Nanobody mutations against a VOC family protein

The target is a VOC family protein from Actinomycetes, possibly a single domain of it: MRVIRVMADLRVADVEAAKSFYTDYLGLSTEEFNMGWVARYTSPDSRANVQLVTRDATAPEDPVISVHVDDVEGAYEDAQKLGYEIVHPLT

The starting nanobody, numbered sequentially along its chain, is: EVQLVESGGGLVQPGGSLRLSCTTSTSLFGIDVLGWYRQAPGKQRELVASIIRSGFTGYADSMKGRFTISRDNARNTVFLEMNNLTTEDTAVYYCNALIAPDGLIAVNYWGQGTQVTVSS

In silico complex, binder last:
């Protein structure tokens, strides 16, 4: 298994008010999508990214990461072999 | 290309409940945002509820507490449970899948829609 991308979900009060820090100061200038309550900003030069989630959603109290891997089936089998909890089986 | 098929619409009385289903042609693990939209006669299509890959959900303000989005990754299915329906909820409901490739503009895929009619 190789991790291709890590995406962090960050709680913000308002996407439009918060985004300039990420886009202008941190240089995450590619807006992959924006639905108002959630938006993803990515570096044009790397895979660095954040996903901003508003208070009005069922946003987490703590940060949550999502991991994009090259072999989901292999990652699933490894998790089973290592004894990690499988919340949703792969089908 | 992703195909989406909605079902579960129909006629219901005010105060009633319905559960909509949407089956996708691809694994839900490959979809960044799953959503339900609706379009009432003479109105523009509006977002009702959506769920992102990590499981967080967003709802339009008027649907909070009445509507619930959920998913079954094993069956490639997303649901919309609608409670306390009123005549203002009458619309065609559309399933949507948003896929955002790295560094590219996201692509939206739509179902054909299912009619929900709330009438006495």
């Amino acid at each position: 298994m190789r991790v291709i991308r890590v995406m962090a979900d960050l709680r913000v009060a308002d996407v439009e008010a918060a985004k300039s820090f990420y886009t202008d100061y941190l240089g995450l200038s590619t807006e992959e999508f924006n639905m108002g309550w959630v938006a993803r900003y990515t570096s044009p030069d790397s895979r660095a990214n954040v996903q901003l989630v508003t208070r009005d959603a069922t946003a987490p109290e703590d940060p949550v990461i999502s991991v994009h891997v090259d072999d989901v089936e292999g990652a699933y089998e490894d998790a089973q072999k290592l004894g990690y909890e499988i919340v949703h089986p792969l089908t | 290309e992703v195909q989406l098929v909605e079902s579960g619409g129909g006629l219901v009385q005010p105060g009633g409940s319905l559960r909509l289903s949407c089956t996708t042609s691809t694994s839900l693990f490959g979809i960044d945002v799953l959503g339900w939209y609706r379009q009432a006669p003479g109105k523009q299509r509006e977002l009702v509820a959506s769920i992102i890959r990590s499981g967080f959900t967003g709802y339009a303000d008027s649907m909070k507490g009445r509507f619930t989005i959920s998913r079954d990754n094993a069956r490639n299915t997303v649901f919309l449970e609608m409670n306390n329906l009123t005549t203002e909820d009458t619309a065609v409901y559309y399933c949507n899948a948003l896929i955002a490739p790295d560094g590219l503009i996201a692509v939206n895929y739509w179902g054909q829609g299912t009619q929900v009619t709330v009438s006495s």

Nothing here rests on binding measurements; every structure and effect is a prediction.

1. What happens when the starting design, the first reference, takes I52Y and S54E in CDR2? The pair is predicted to impair binding. In the reference, Ile52 rests against the target's Trp37 and Val38, and Ser54 hydrogen-bonds to target Asp9. The candidate cannot be placed reliably, so the cause is uncertain: tyrosine may be too bulky, or glutamate may repel Asp9.

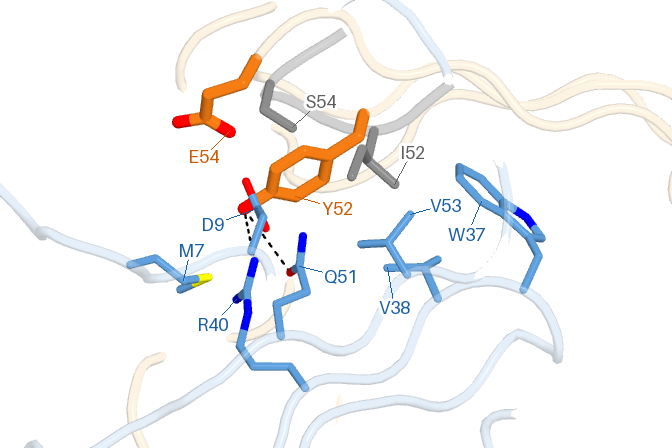
I52Y and S54E near target Asp9, Trp37 and Val38, with old side chains gray, new ones orange and target residues blue. In every panel, a dashed line is a polar contact in that particular model; some don't hold up in repeat predictions, and the text doesn't count them.

2. How do R53Y and F56W fare in the same loop? They are predicted to improve binding, and this candidate becomes the reference. Tyr53 lies against target Met7, which arginine only grazed. Trp56 keeps phenylalanine's contacts with target Asp9, Trp37, Ala59, Pro60 and Val64 and also reaches Val53. The nanobody's Ser54 loses its hydrogen bond, while its Asn73 gains one to the backbone of target Thr91. Broader aromatic contact probably helps, though neither mutation can be credited alone.

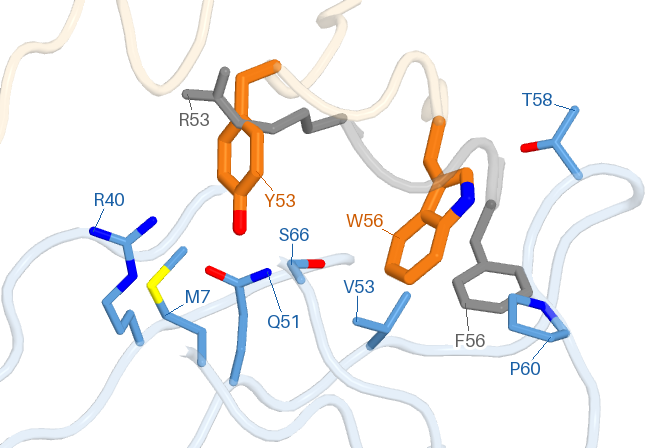
R53Y and F56W beside target Met7, Val53 and Pro60.

3. What follows from L98S and A100H in CDR3? They are predicted to destabilize the complex severely. In the reference, Leu98 touches target Met35 and Ala100 touches target Glu32. No dependable pose emerges for the candidate, but serine may give up useful nonpolar contact, and histidine may crowd a spot that suits alanine.

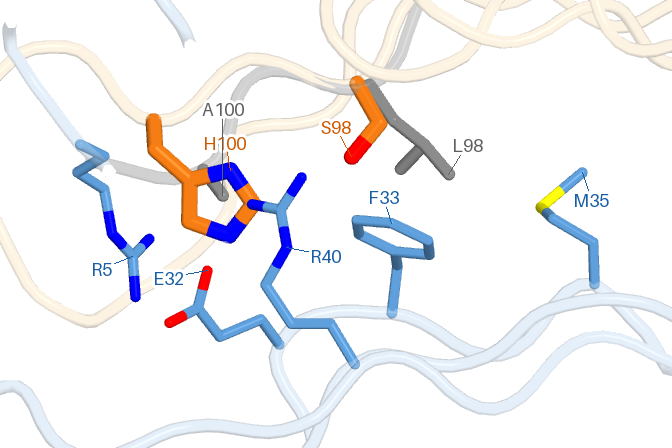
L98S and A100H, overlaid on the reference pose, near target Glu32, Phe33 and Met35.

4. What is the effect of F29S in CDR1 with W56A in CDR2? Together they are predicted to impair binding. Ser29 trades phenylalanine's contacts with target Val72 and Leu90 for a backbone hydrogen bond to His68. Of the patch that tryptophan covered, Ala56 touches only target Trp37. Both mutations remove nonpolar surface, so either could be responsible.

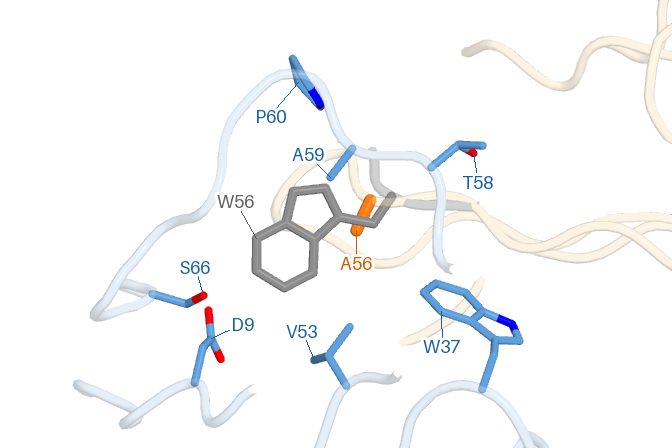
W56A with target Asp9, Trp37, Val53 and Pro60.

5. And W56S with I105P in CDR3? This pair is predicted to destabilize the complex. Ser56 retains only target Trp37, and Pro105 has no lasting contact where isoleucine brushed target Thr30, Glu31 and Glu32. The nanobody's Asn73 also lets go of target Thr91, and its Asp102 nears the like-charged target Glu32. The missing tryptophan is a likely cause, although proline could also disturb the loop.

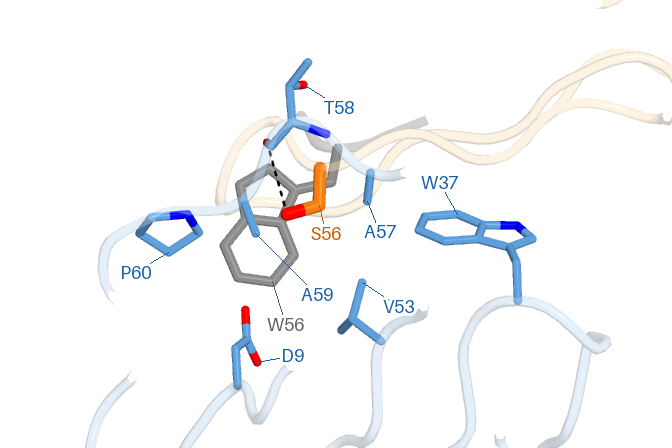
W56S with target Trp37, Val53, Ala59 and Pro60.

6. What do Y53G and G58E do in CDR2? They are predicted to impair binding sharply, and the candidate finds no convincing position. Glycine removes the ring that lay against target Met7, while glutamate puts a charge where Gly58 skimmed target Trp37. Either could plausibly unsettle the loop.

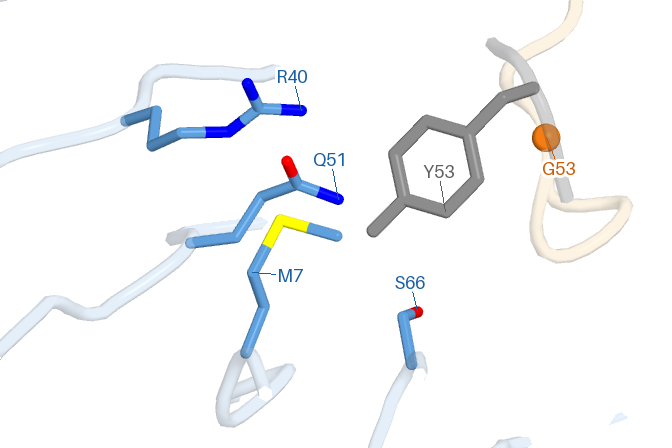
Y53G near target Met7, Gln51 and Ser66.

7. Does N96L, at the base of CDR3, make a difference? Predicted binding is essentially unchanged, and the reference stays. Asn96 has no persistent target contact, and leucine only brushes target Met35. The nanobody's Tyr37 also comes to rest against Met35, with no evident benefit.

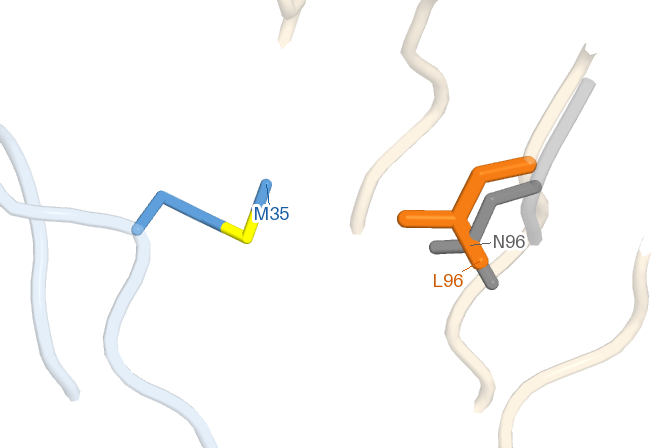
N96L next to target Met35.

8. What about F29S paired with L104H in CDR3? The complex is predicted to be about as stable as the reference, which is kept. Ser29 loses target Leu90 and only grazes Val72, while His104 skims target Thr30 and Glu32 as leucine did. Phe29 thus seems dispensable, which points to W56A as the main cost in candidate 4.

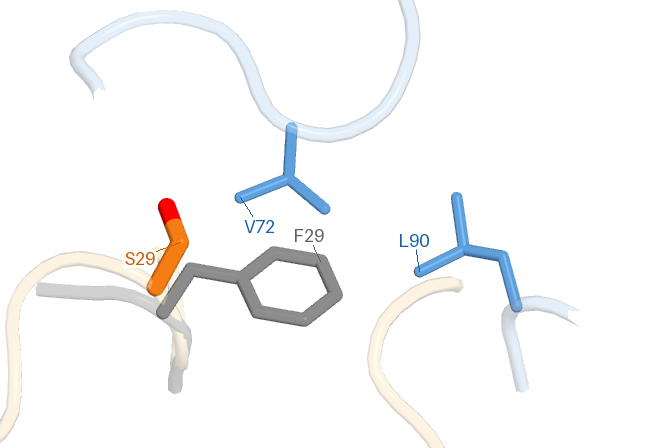
F29S beside target Val72 and Leu90.

9. How does G58Y in CDR2 perform on its own? It is predicted to stabilize the complex and is carried into the new reference. Where glycine hardly reached target Trp37, tyrosine lies against both Trp37 and Asp56, probably covering exposed surface with its ring. The nanobody's Thr57 gains a backbone hydrogen bond with target Thr58. These gains apparently outweigh lost contacts, including that between the nanobody's Trp56 and target Trp37.

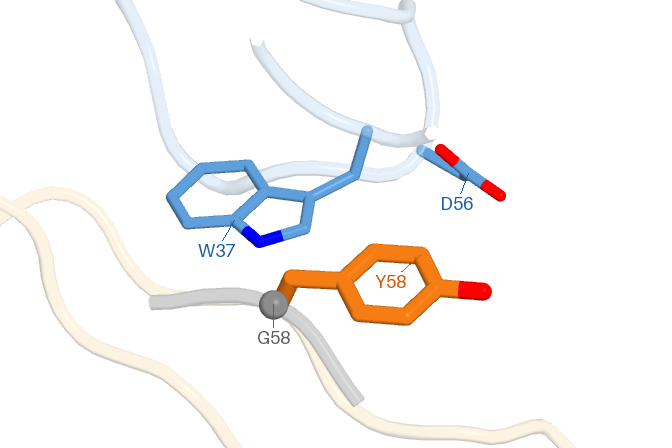
G58Y with target Trp37 and Asp56.

10. Where do Y53F and W56A lead? The combination is predicted to impair binding greatly, and no trustworthy pose results. In the reference, Tyr53 contacts target Met7, Ser66 and His68, while Trp56 spans target Asp9, Val53, Thr58, Ala59, Pro60 and Val64. Removing the tryptophan ring seems the larger change, but the lost tyrosine hydroxyl may matter too.

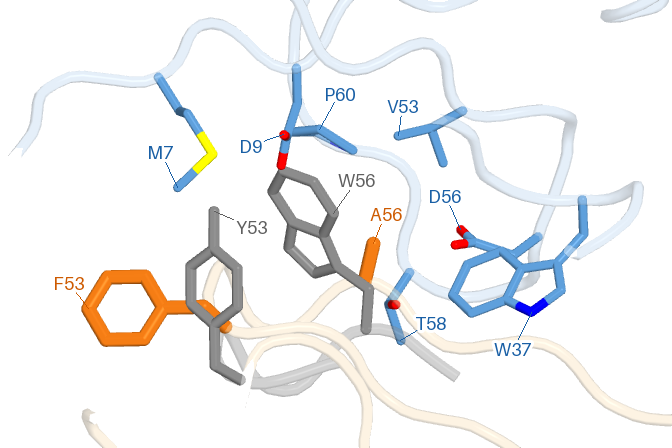
Y53F and W56A near target Met7, Asp9, Val53 and Pro60.

11. What does W56I do alone? This mutation is predicted to destabilize the complex markedly. Ile56 keeps only target Ala59, and the nanobody's Ser50 loses its hydrogen bond to target Trp37. Being hydrophobic is evidently not enough here, as a short, branched side chain seems unable to cover the surface that a broad, flat ring does.

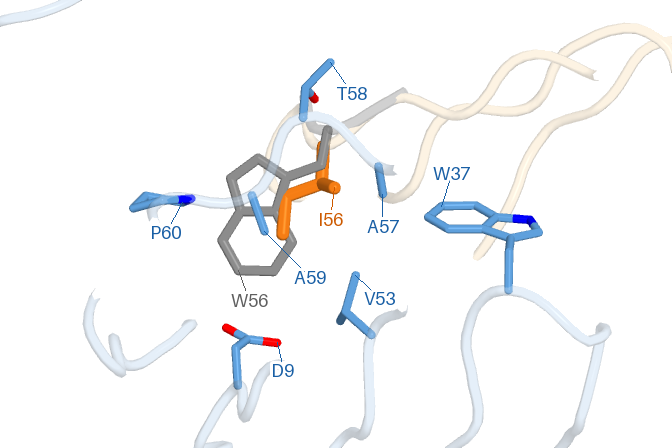
W56I with target Val53, Ala59 and Pro60.

12. What comes of Y53H in CDR2 with D102R in CDR3? They are predicted to impair binding substantially. His53 holds none of tyrosine's contacts with target Met7, Ser66 and His68. Asp102 lightly touches target Arg47, whereas Arg102 grazes target Glu32 and Ser46 instead. The nanobody's Thr57 also loses a hydrogen bond to target Thr58. The smaller ring and the reversed charge near a target arginine may both contribute.

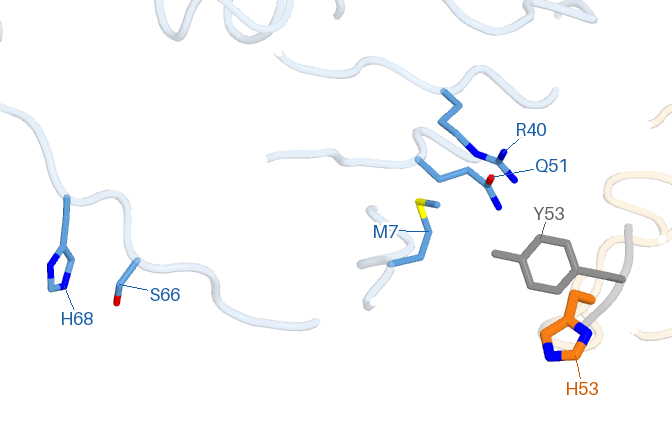
Y53H near target Met7, Ser66 and His68.

13. How does the complex respond to W56F with A106Y in CDR3? The pair is predicted to destabilize it considerably. Phe56 keeps most of tryptophan's contacts, missing only target Thr58. Tyr106 still touches target Phe33 but lacks alanine's backbone hydrogen bond with Glu32, and the nanobody's Asn73 loses its bond to target Thr91. Bulk at position 106 may displace the backbone, though the smaller ring at 56 could share the blame.

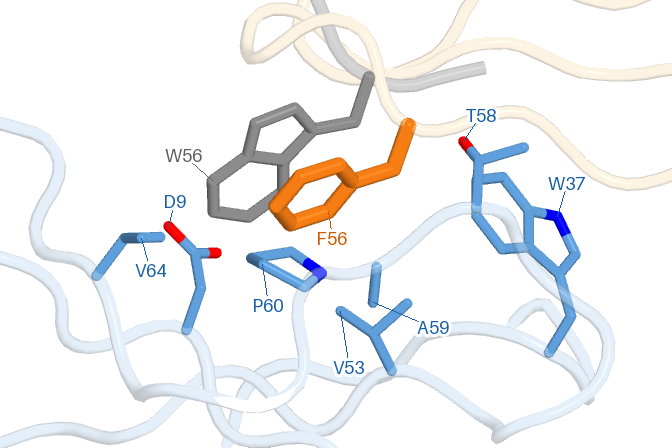
W56F with target Asp9, Thr58, Pro60 and Val64.

14. What if D32R in CDR1 accompanies I105R in CDR3? These mutations are predicted to impair binding heavily. Asp32 forms a salt bridge with target Arg40. Arg32 pairs with target Glu32 instead, but sits close to the positive Arg5 and Arg40. Since Arg105 merely skims target Glu31 and Glu32, as isoleucine did, repulsion at position 32 is the likelier explanation.

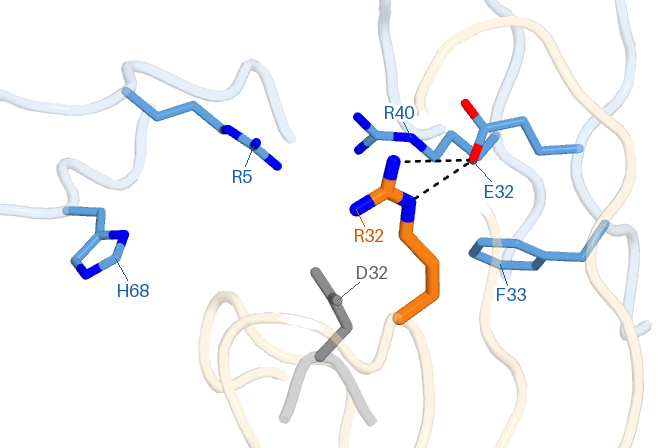
D32R among target Arg5, Glu32 and Arg40.

15. What results from S54A in CDR2 and A106G in CDR3? They are predicted to improve binding, making this candidate the reference. Ala54 grazes target Ser66 just as serine did. Gly106 gives up target Phe33 but keeps the backbone hydrogen bond with Glu32. The nanobody's Ile52 regains target Val38, but it also does so in candidates 12 to 14, so the contacts do not explain the gain.

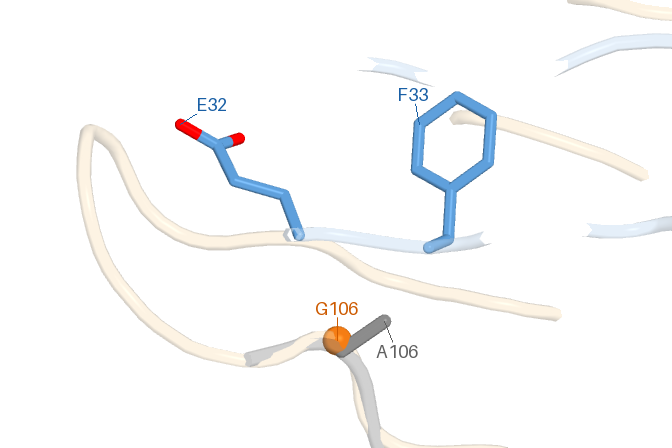
A106G beside target Glu32 and Phe33.

16. What is the effect of S50R and G55P in CDR2? They are predicted to destabilize the complex severely, leaving its pose unresolved. In the reference, Ser50 sits against target Trp37 and hydrogen-bonds to it, and Gly55 lightly touches target Thr58. Arginine may not fit in serine's place, and proline may forbid a backbone shape that glycine allows.

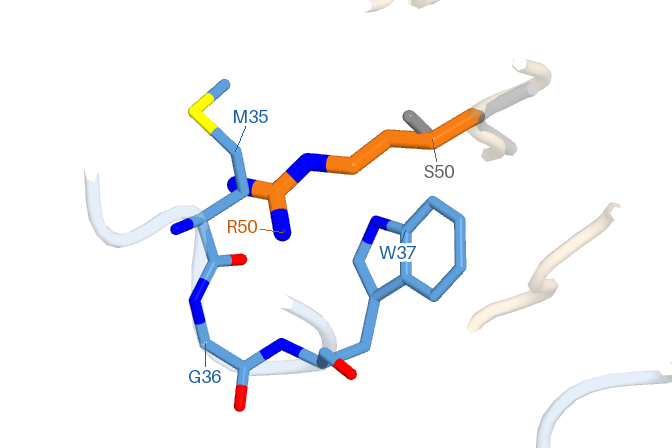
S50R, overlaid on the reference pose, near target Met35, Gly36 and Trp37.

Candidate 15 is the best design overall. It carries R53Y, S54A, F56W, G58Y and A106G, has a confidently modelled interface, and is predicted to bind far better than the starting nanobody.

Its sequence is: EVQLVESGGGLVQPGGSLRLSCTTSTSLFGIDVLGWYRQAPGKQRELVASIIYAGWTYYADSMKGRFTISRDNARNTVFLEMNNLTTEDTAVYYCNALIAPDGLIGVNYWGQGTQVTVSS

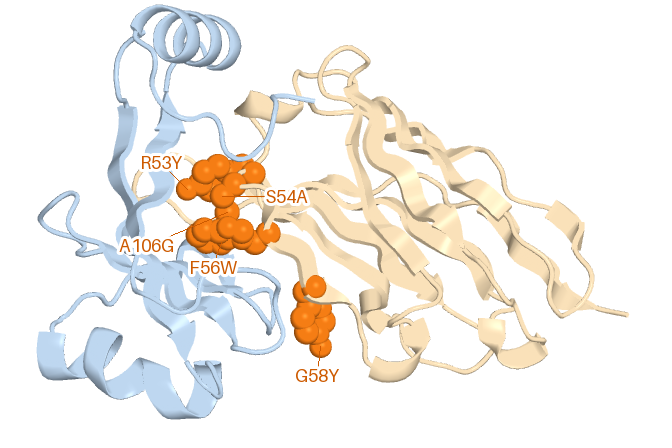
The final complex, with the target pale blue, the nanobody pale orange and side chains that differ from the start as orange spheres.

Against this target, the predictions favor an aromatic CDR2. Tryptophan at 56 covers the patch around target Val53, Ala59, Pro60 and Val64, and tyrosine at 58 lies against target Trp37; single mutations support both choices. Tyrosine at 53 meets target Met7 and His68 and hydrogen-bonds to Ser66. The nanobody's Ser50 and Ile52 also meet target Trp37, while its Thr57 and Asn73 hydrogen-bond to target Thr58 and Thr91, respectively.

Elsewhere, the favored design keeps aspartates at 32 and 102, the first facing target Arg40 and the second Arg5 and Arg47. Nonpolar side chains at 33, 98 and 100 cover the target's Phe33 and Met35 region, and a small residue at 106 preserves the backbone bond to target Glu32. Positions 29, 96 and 104 appear tolerant of the changes tried.

The predictions most clearly disfavor a small or branched side chain at 56. On the weaker evidence of paired mutations, they also argue against arginine at 32 or 102, glycine or histidine at 53, glutamate at 54 or 58, proline at 55, serine at 98, and added bulk at 50, 52, 100 or 106.